The target is a muconolactone isomerase domain-containing protein from Chryseobacterium. The site is a mostly helical surface, with small contributions from a strand and a loop, that mixes nonpolar side chains with polar and charged ones.

The target sequence is: MIKMKTVIANVINDLAKIPNLDELMPKEMARATELVEQGTLKHLFIKDDHMGAVLVLANVNAEEAKKVMESFPMFPHFQEIIYTETEQSF

The binder is a nanobody, with this starting sequence: QWQLVESGGGLVQAGGSLRLSCTASGFTFTVIVMGWYRQTAGNEREWVAFISSLGIILYADSVKGRFTISRDNAKNTVYLQMNSLKPEDTAVYYCATADKRPGDTISWGQGTPVTVSS

Here is the predicted structure of the unmutated complex.
Amino acid sequence: MIKMKTVIANVINDLAKIPNLDELMPKEMARATELVEQGTLKHLFIKDDHMGAVLVLANVNAEEAKKVMESFPMFPHFQEIIYTETEQSF
Amino acid sequence: QWQLVESGGGLVQAGGSLRLSCTASGFTFTVIVMGWYRQTAGNEREWVAFISSLGIILYADSVKGRFTISRDNAKNTVYLQMNSLKPEDTAVYYCATADKRPGDTISWGQGTPVTVSS
Repeated sequence: MIKMKTVIANVINDLAKIPNLDELMPKEMARATELVEQGTLKHLFIKDDHMGAVLVLANVNAEEAKKVMESFPMFPHFQEIIYTETEQSF
Repeated sequence: QWQLVESGGGLVQAGGSLRLSCTASGFTFTVIVMGWYRQTAGNEREWVAFISSLGIILYADSVKGRFTISRDNAKNTVYLQMNSLKPEDTAVYYCATADKRPGDTISWGQGTPVTVSS
């Protein structure tokens, strides 16, 4: 039944605390764009309170999802990432 | 090896509009992220708006609803339509690109001054 593994990464992040945010923002965007092109990043939702984002990572297990998140330029500044392993139903 | 050619800055009254453009030349591939920073006197450069090769767009909160970014991937050209300009938008605006390759630095243009008078 299952054709895809999906991991939801819920990032807790305060942009006001990131040094060099202006340098990191376009690099973060470039990495996100690469992941979309690869089919790994399906959705990115920016939280209304501006304290992070929710990412939908396709075709990865938990270990692979962690490596994907570690590849973001802002990763050293993320306060917490909560990973939820899921199976896409439709 | 890359060159960024900017145009469109100038003097405008508050409430007015300007359109900036920037072409990235010398590239052998589509530039992934293009956009704009600005810098006021005595302050650090701040990001304004960025657009990816897939059309993903980010705006700084201070310009949302007033500025519109767009791009032409075939020409590696980015545009910034600036409407409802305020005196606090006065700055030097820098075209910028983020490299396709991980870890590369941001490439910058020489900047184009924008002055918004009250």

Residues are numbered sequentially along each chain, not by an antibody scheme. Every structure and binding outcome here comes from computation, and none has been measured. Each candidate adds one mutation to the best nanobody so far, the incumbent, and is compared with it.

What happens with S52G, in the binder's CDR2? S52 rests against target T33 and forms a hydrogen bond with it. The mutation is predicted to destabilize the complex, so the starting design stays. The candidate cannot be placed reliably on the target, which leaves its contacts unknown, but the missing hydroxyl is a plausible cause.

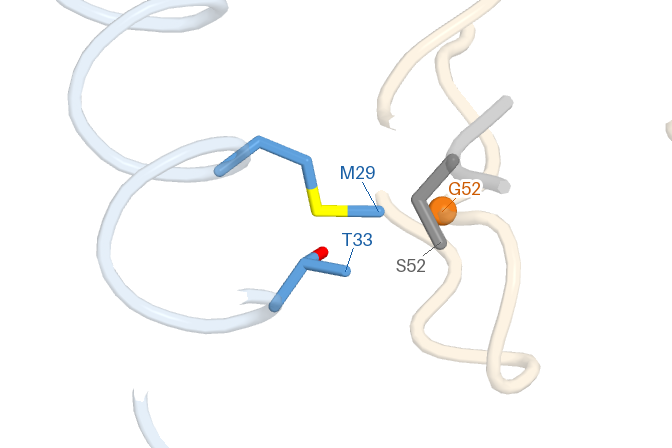
S52G is shown near target M29 and T33, with the old side chain in gray, the new residue in orange and the target's residues in blue. Each close-up shows one of several predicted models, with close polar atoms joined by dashes; the text follows the consensus of the predictions, so the two can differ.

How does I32V fare in CDR1, where the isoleucine contacts target A30 and T33? Predicted affinity is about the same, and the incumbent is kept. Valine reaches both target residues, suggesting that isoleucine's extra carbon adds little.

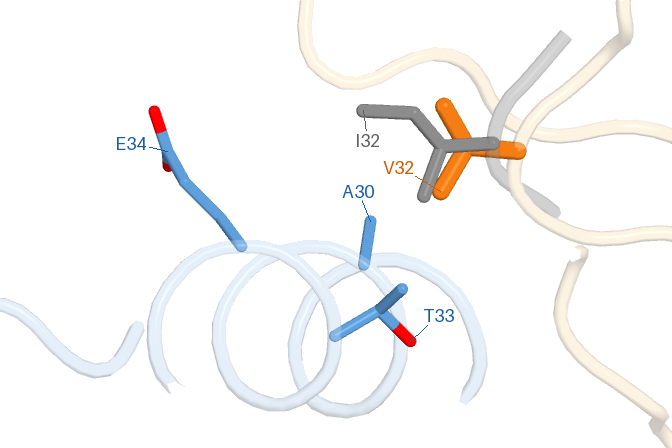
I32V is shown beside target A30, T33 and E34.

What does L54V do in CDR2, where the leucine lies against target T33, V36 and E37? It is predicted to stabilize the complex, and this candidate becomes the incumbent. Valine keeps the same partners. Nearby, binder I56 gains target A32 and L44, and binder L58 gains target I46, although binder Y37 loses target P26. The shorter side chain may let CDR2 settle closer to the target's nonpolar surface.

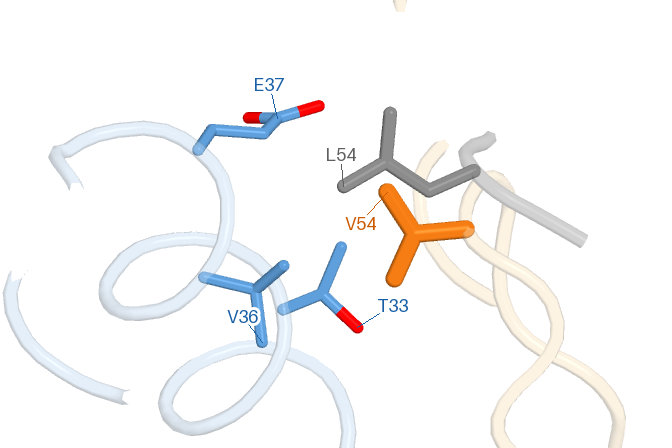
L54V is shown with target T33, V36 and E37.

With V54 in place, what is the effect of S52T? The serine touches target T33 and is hydrogen-bonded to it. The mutation is computed to be neutral and is not carried forward. Threonine keeps the hydrogen bond and leans on target M29, while binder I56 loses its contact with that methionine. Retaining the hydroxyl probably makes the exchange tolerable.

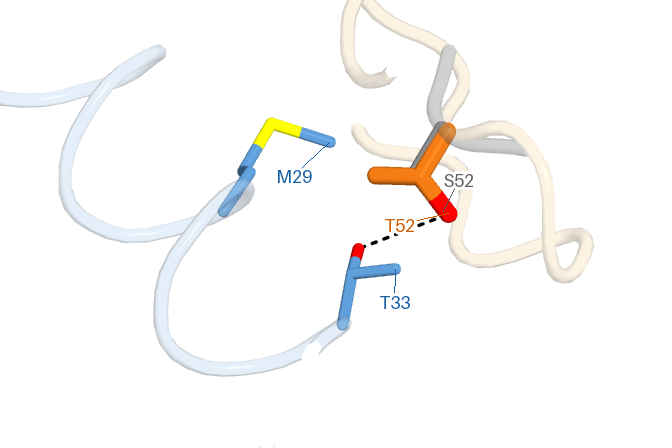
S52T is shown next to target M29 and T33.

What follows from S53Y, at a CDR2 serine that only grazes target T33 and E37? Predicted affinity is lower, so S53 stays. Tyrosine makes fuller contact with both residues and forms a hydrogen bond to E37. These apparent gains do not explain the result, though a bulky ring may carry a cost in loop shape.

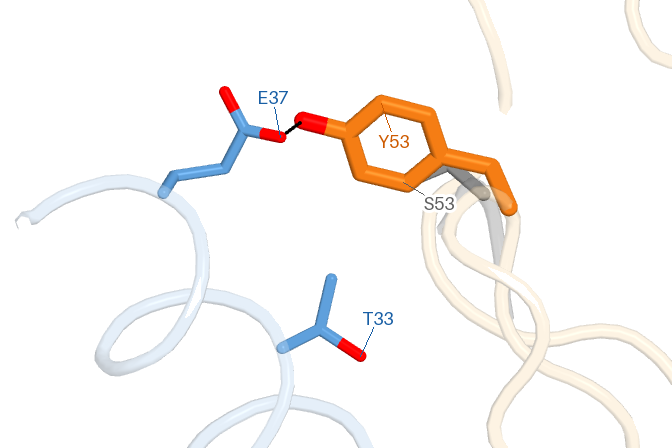
S53Y is shown alongside target T33 and E37.

Does I32L alter the prediction? The CDR1 isoleucine sits against target A30 and T33, and leucine is the same size but differently branched. Predicted affinity is essentially unchanged, and I32 is retained. Leucine only skims target A30, T33, E34 and E37, which suggests that a snug fit at this position matters little.

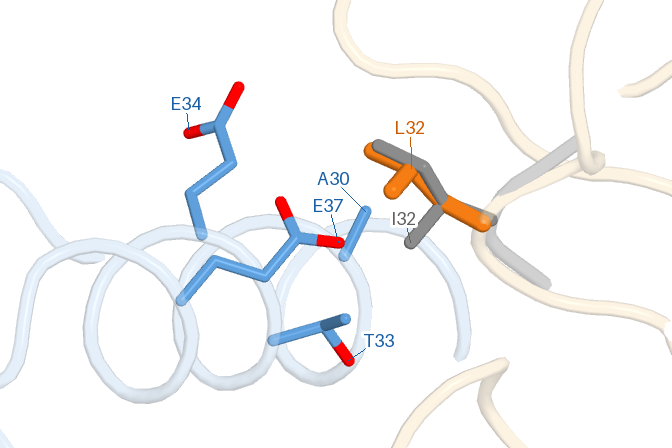
I32L is shown among target A30, T33, E34 and E37.

How does S52G behave in the incumbent carrying V54, where the serine still contacts target T33 and shares a hydrogen bond with it? It is computed to be strongly unfavorable and is set aside. Glycine has only faint contact with target M29 and T33, and the hydrogen bond is gone. Binder I56 trades target L44 for V36, binder L58 loses target M25, and binder Y37 regains target P26. Since threonine is tolerated, a hydroxyl here probably helps hold CDR2 in position, and glycine may also loosen the loop.

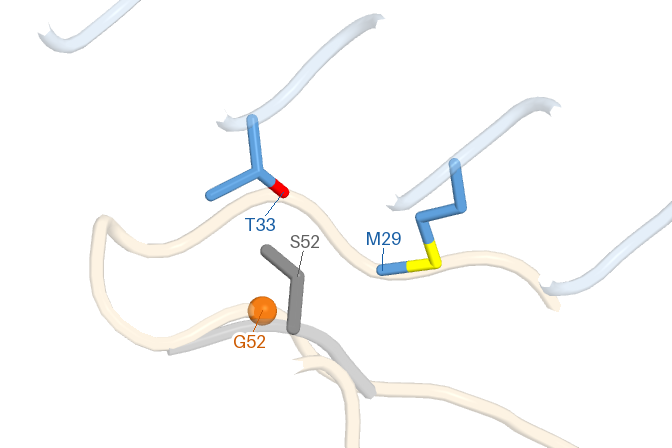
S52G is shown with target M29 and T33.

What comes of F50D, which puts a small acidic group in place of a CDR2 ring resting on target P26 and M29? Predicted affinity is higher, and D50 joins V54 in the incumbent. Aspartate keeps only the M29 contact. In the binder's framework, Y37, R45 and W47 gain contacts with target P26, D22 and L15, respectively. Meanwhile, binder Y37 and W47 lose their hydrogen bonds to target D22, and binder V33 loses target P26. Removing the ring may let the framework sit differently, but this mixed exchange offers no clear explanation.

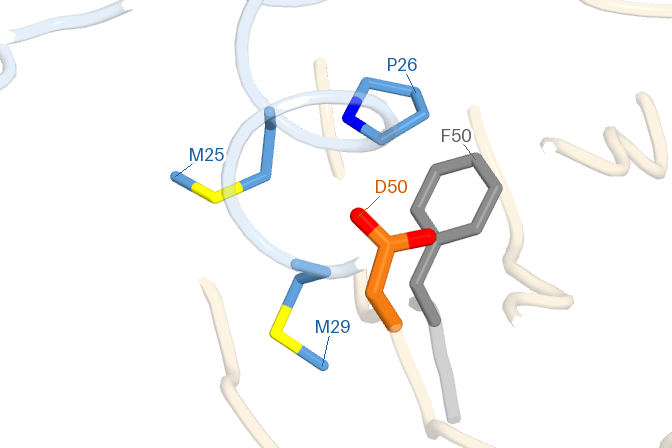
F50D is shown near target M25, P26 and M29.

How does the complex respond to I56Q, at a CDR2 isoleucine touching target M29 and A32? The mutation is predicted to destabilize it greatly, and the incumbent stands. No dependable arrangement of the two proteins emerges. A polar amide is likely a poor match for this nonpolar patch, where it would give up water with little in return.

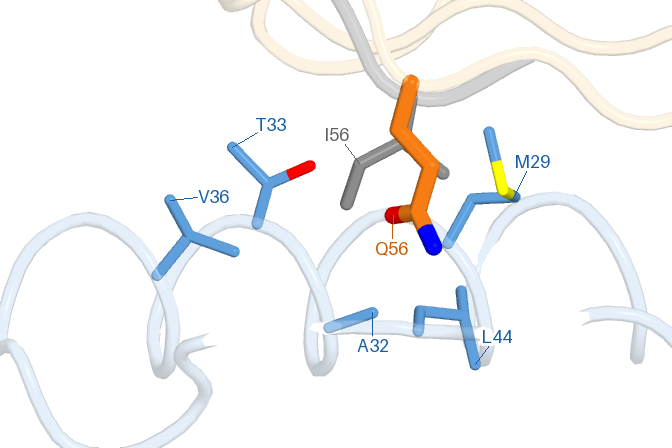
I56Q is laid onto the earlier design's pose, beside target M29, A32, T33, V36 and L44.

What about V33I, which adds a carbon to a CDR1 valine in contact with target M29 and A30? Predicted affinity is much lower, so valine stays. Isoleucine keeps both partners, but binder I32, Y37 and R45 lose target A30, P26 and D22, respectively. Binder L58 gains target M25, and binder K100 forms a salt bridge with target E34. The position may be so tight that extra bulk displaces neighboring parts of the interface.

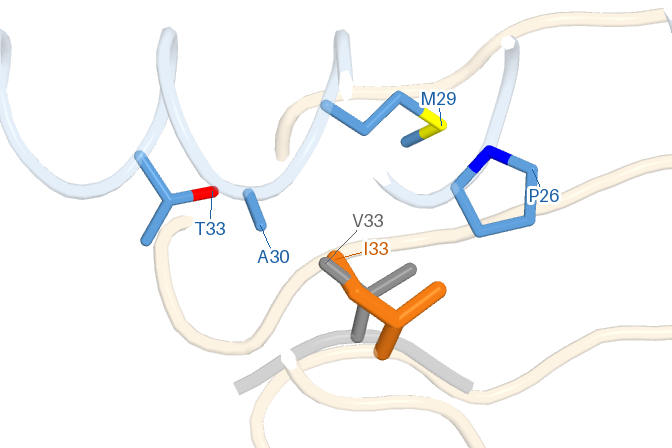
V33I is shown with target P26, M29, A30 and T33.

What happens when I56W puts a large aromatic group where isoleucine meets target M29 and A32? The change is computed to be highly unfavorable and is dropped. The candidate's placement is too uncertain to read contacts from. Tryptophan is largely nonpolar, so its size and rigidity are the likelier problem.

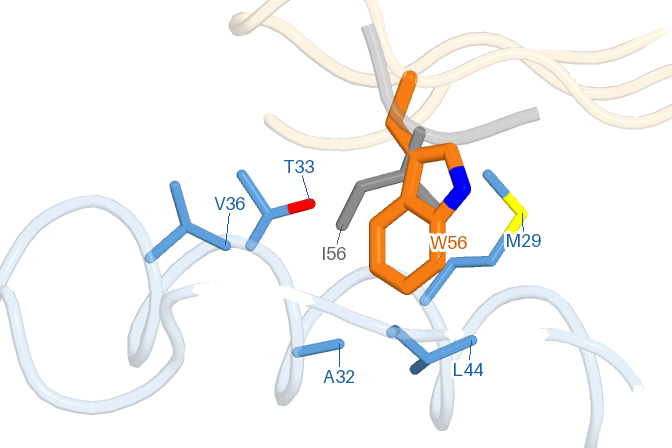
I56W is shown among target M29, A32, T33, V36 and L44.

How does L58E fare, at a CDR2 leucine lying against target M29 and I46? A large drop in affinity is predicted, and L58 remains. The modelled complex has no trustworthy geometry. A reasonable inference is that a charged carboxylate is costly to bury against methionine and isoleucine.

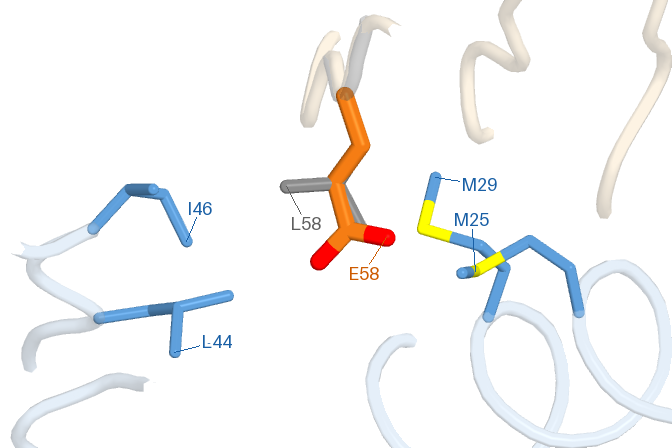
L58E is laid onto the earlier design's pose, near target M25, M29, L44 and I46.

What does S53L bring to the position where serine lightly brushes target T33 and E37? It is predicted to destabilize the complex, leaving the incumbent in place. Leucine settles against T33 alone. As with tyrosine, closer contact brings no predicted benefit, perhaps because this part of the loop suits a small polar residue.

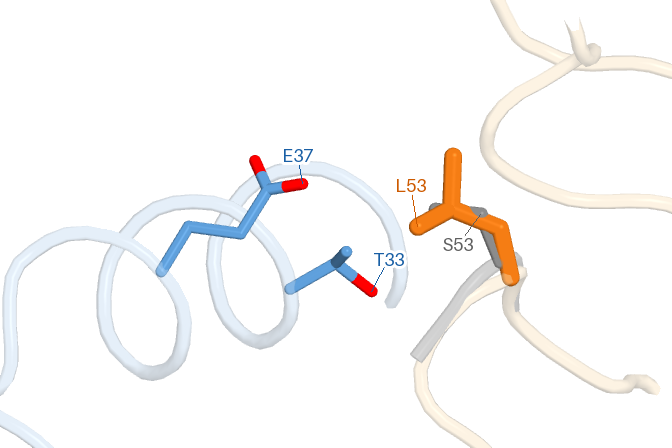
S53L is shown beside target T33 and E37.

In CDR3, what is the effect of I106H, where the isoleucine contacts target E23 and P26? Predicted affinity falls sharply, and the mutation is not kept. Histidine holds on to P26 but loses E23, and binder R45 loses target D22. Binder V33 regains target P26, and binder Y37 recovers its hydrogen bond to the backbone of target D22. A flat, polar ring may fill this space less well than a branched aliphatic chain.

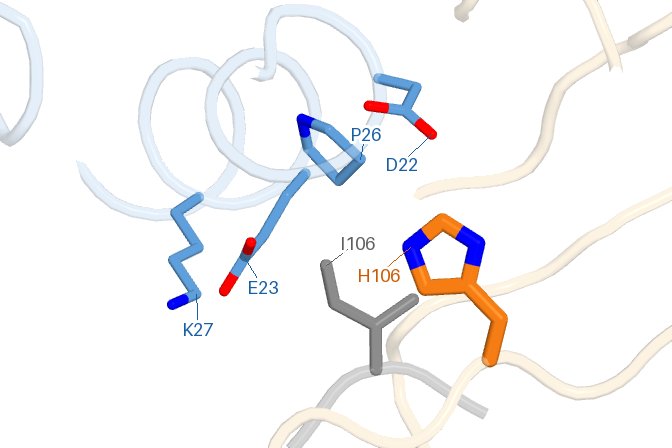
I106H is shown with target D22, E23, P26 and K27.

How does S53Y behave now that the incumbent carries D50? The serine still makes only glancing contact with target T33 and E37. The mutation is computed to be very unfavorable, so serine stays, and this time the candidate's position on the target is unresolved. The result fits the idea that position 53 accommodates bulk poorly.

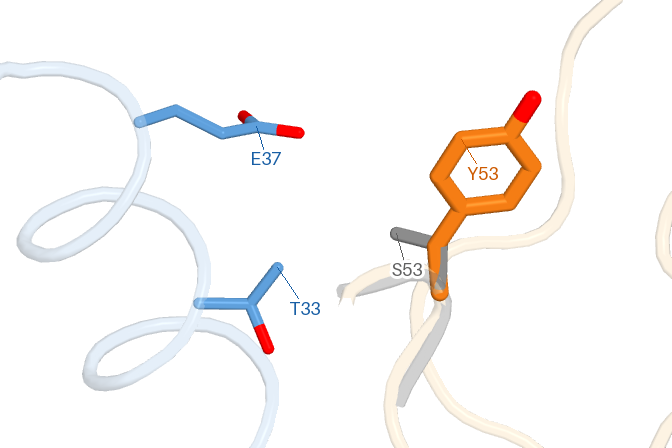
S53Y is laid onto the earlier design's pose, next to target T33 and E37.

What does I56M change, given that the isoleucine rests against target M29 and A32? Predicted affinity holds roughly level, and the incumbent keeps I56. Methionine preserves both contacts and also reaches target L44. Set beside glutamine and tryptophan, it suggests that the patch accepts nonpolar side chains of moderate size.

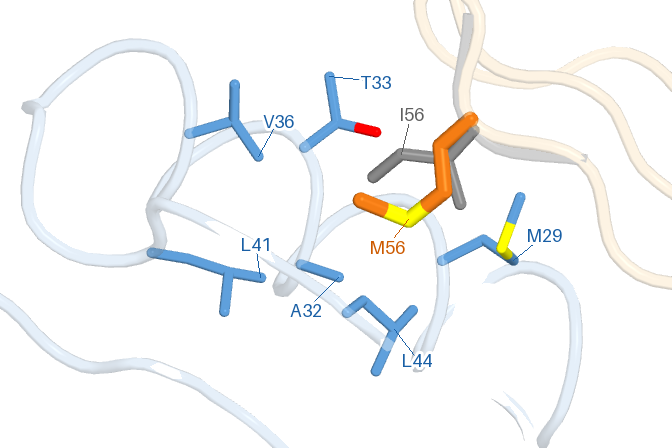
I56M is shown among target M29, A32, T33, V36, L41 and L44.

What results from I106P, at the CDR3 isoleucine that meets target E23 and P26? It is predicted to destabilize the complex severely and is discarded. Proline loses both partners and merely grazes target D22, while binder R45 loses its own contact there. Its short ring probably cannot cover the same surface, and it may also distort the backbone.

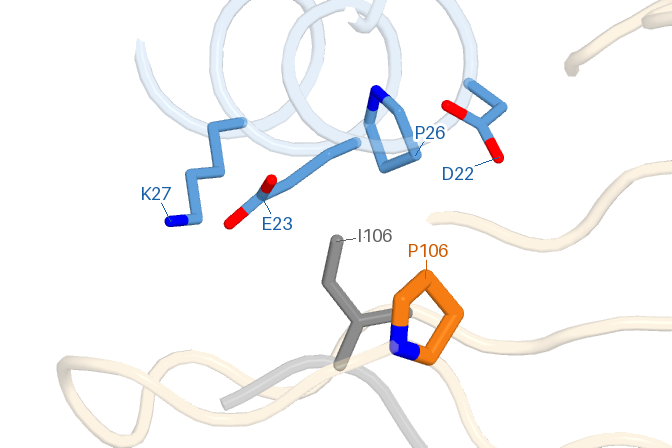
I106P is shown near target D22, E23, P26 and K27.

Does I51L matter, at a CDR2 isoleucine in marginal contact with target M29? The swap is computed to make little difference, so I51 stays. Leucine's contact with M29 is just as slight. This side chain probably serves the nanobody's own fold more than the interface.

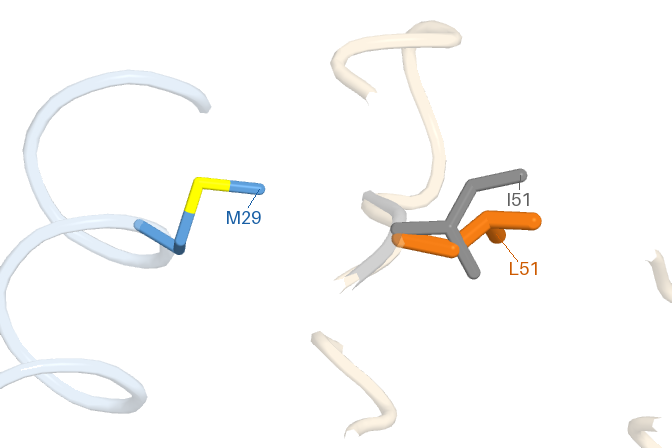
I51L is shown with target M29.

What happens with A98Y, at a CDR3 alanine that touches target P26? The mutation is computed to be favorable, and the candidate becomes the incumbent. Tyrosine keeps P26 and extends to target K27 and A30. Binder V33 regains target P26, and the contact between binder K100 and target E34 becomes a salt bridge. The ring probably fills space along the helix that alanine leaves empty. The salt bridge may help, but it also appears with V33I, so it does not ensure a predicted gain.

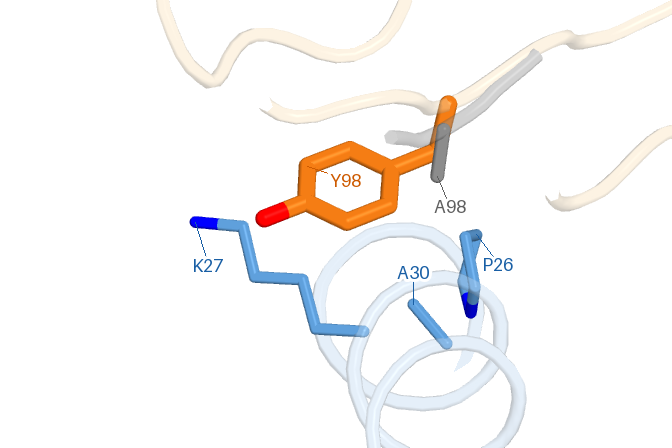
A98Y is shown beside target P26, K27 and A30.

The best design overall carries L54V, F50D and A98Y. Its predicted affinity is much higher than that of the starting design, and its interface is modelled with confidence.

Its sequence is: QWQLVESGGGLVQAGGSLRLSCTASGFTFTVIVMGWYRQTAGNEREWVADISSVGIILYADSVKGRFTISRDNAKNTVYLQMNSLKPEDTAVYYCATYDKRPGDTISWGQGTPVTVSS

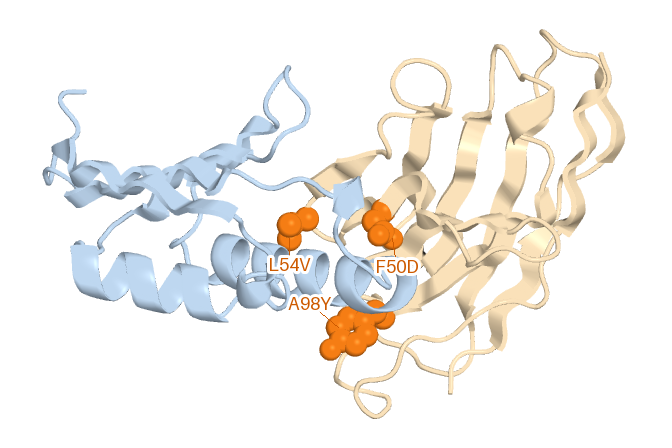
The whole final complex is shown with the target in pale blue, the binder in pale orange and the side chains that differ from the start as orange spheres.

The predictions favor a binder that covers the target's helical face around P26, M29, A30 and T33 with carefully sized side chains. In CDR2, they favor a small hydroxyl-bearing residue at 52, serine or threonine, to form a hydrogen bond with target T33. They also favor valine over leucine at 54, isoleucine or methionine at 56 against target M29 and A32, and leucine at 58 against target M29 and I46. Aspartate is preferred to phenylalanine at 50, although the roles of size and charge are not separated.

In the other loops, the predictions favor valine at 33, tyrosine at 98 lying along the helix, and isoleucine at 106 against target E23 and P26. Binder positions 32 and 51 tolerate the similar aliphatic residues tried. Around this core, binder Y37, R45 and W108 meet target D22, binder W47 covers target L15, L21 and M25, and binder D61 and K100 pair with target H50 and E34, respectively, though no mutation tests these positions directly.

The changes to avoid in the binder, by these predictions, are glycine at 52, bulky residues at 53, extra size at 33, a polar or oversized side chain at 56, a negative charge at 58, and histidine or proline at 106.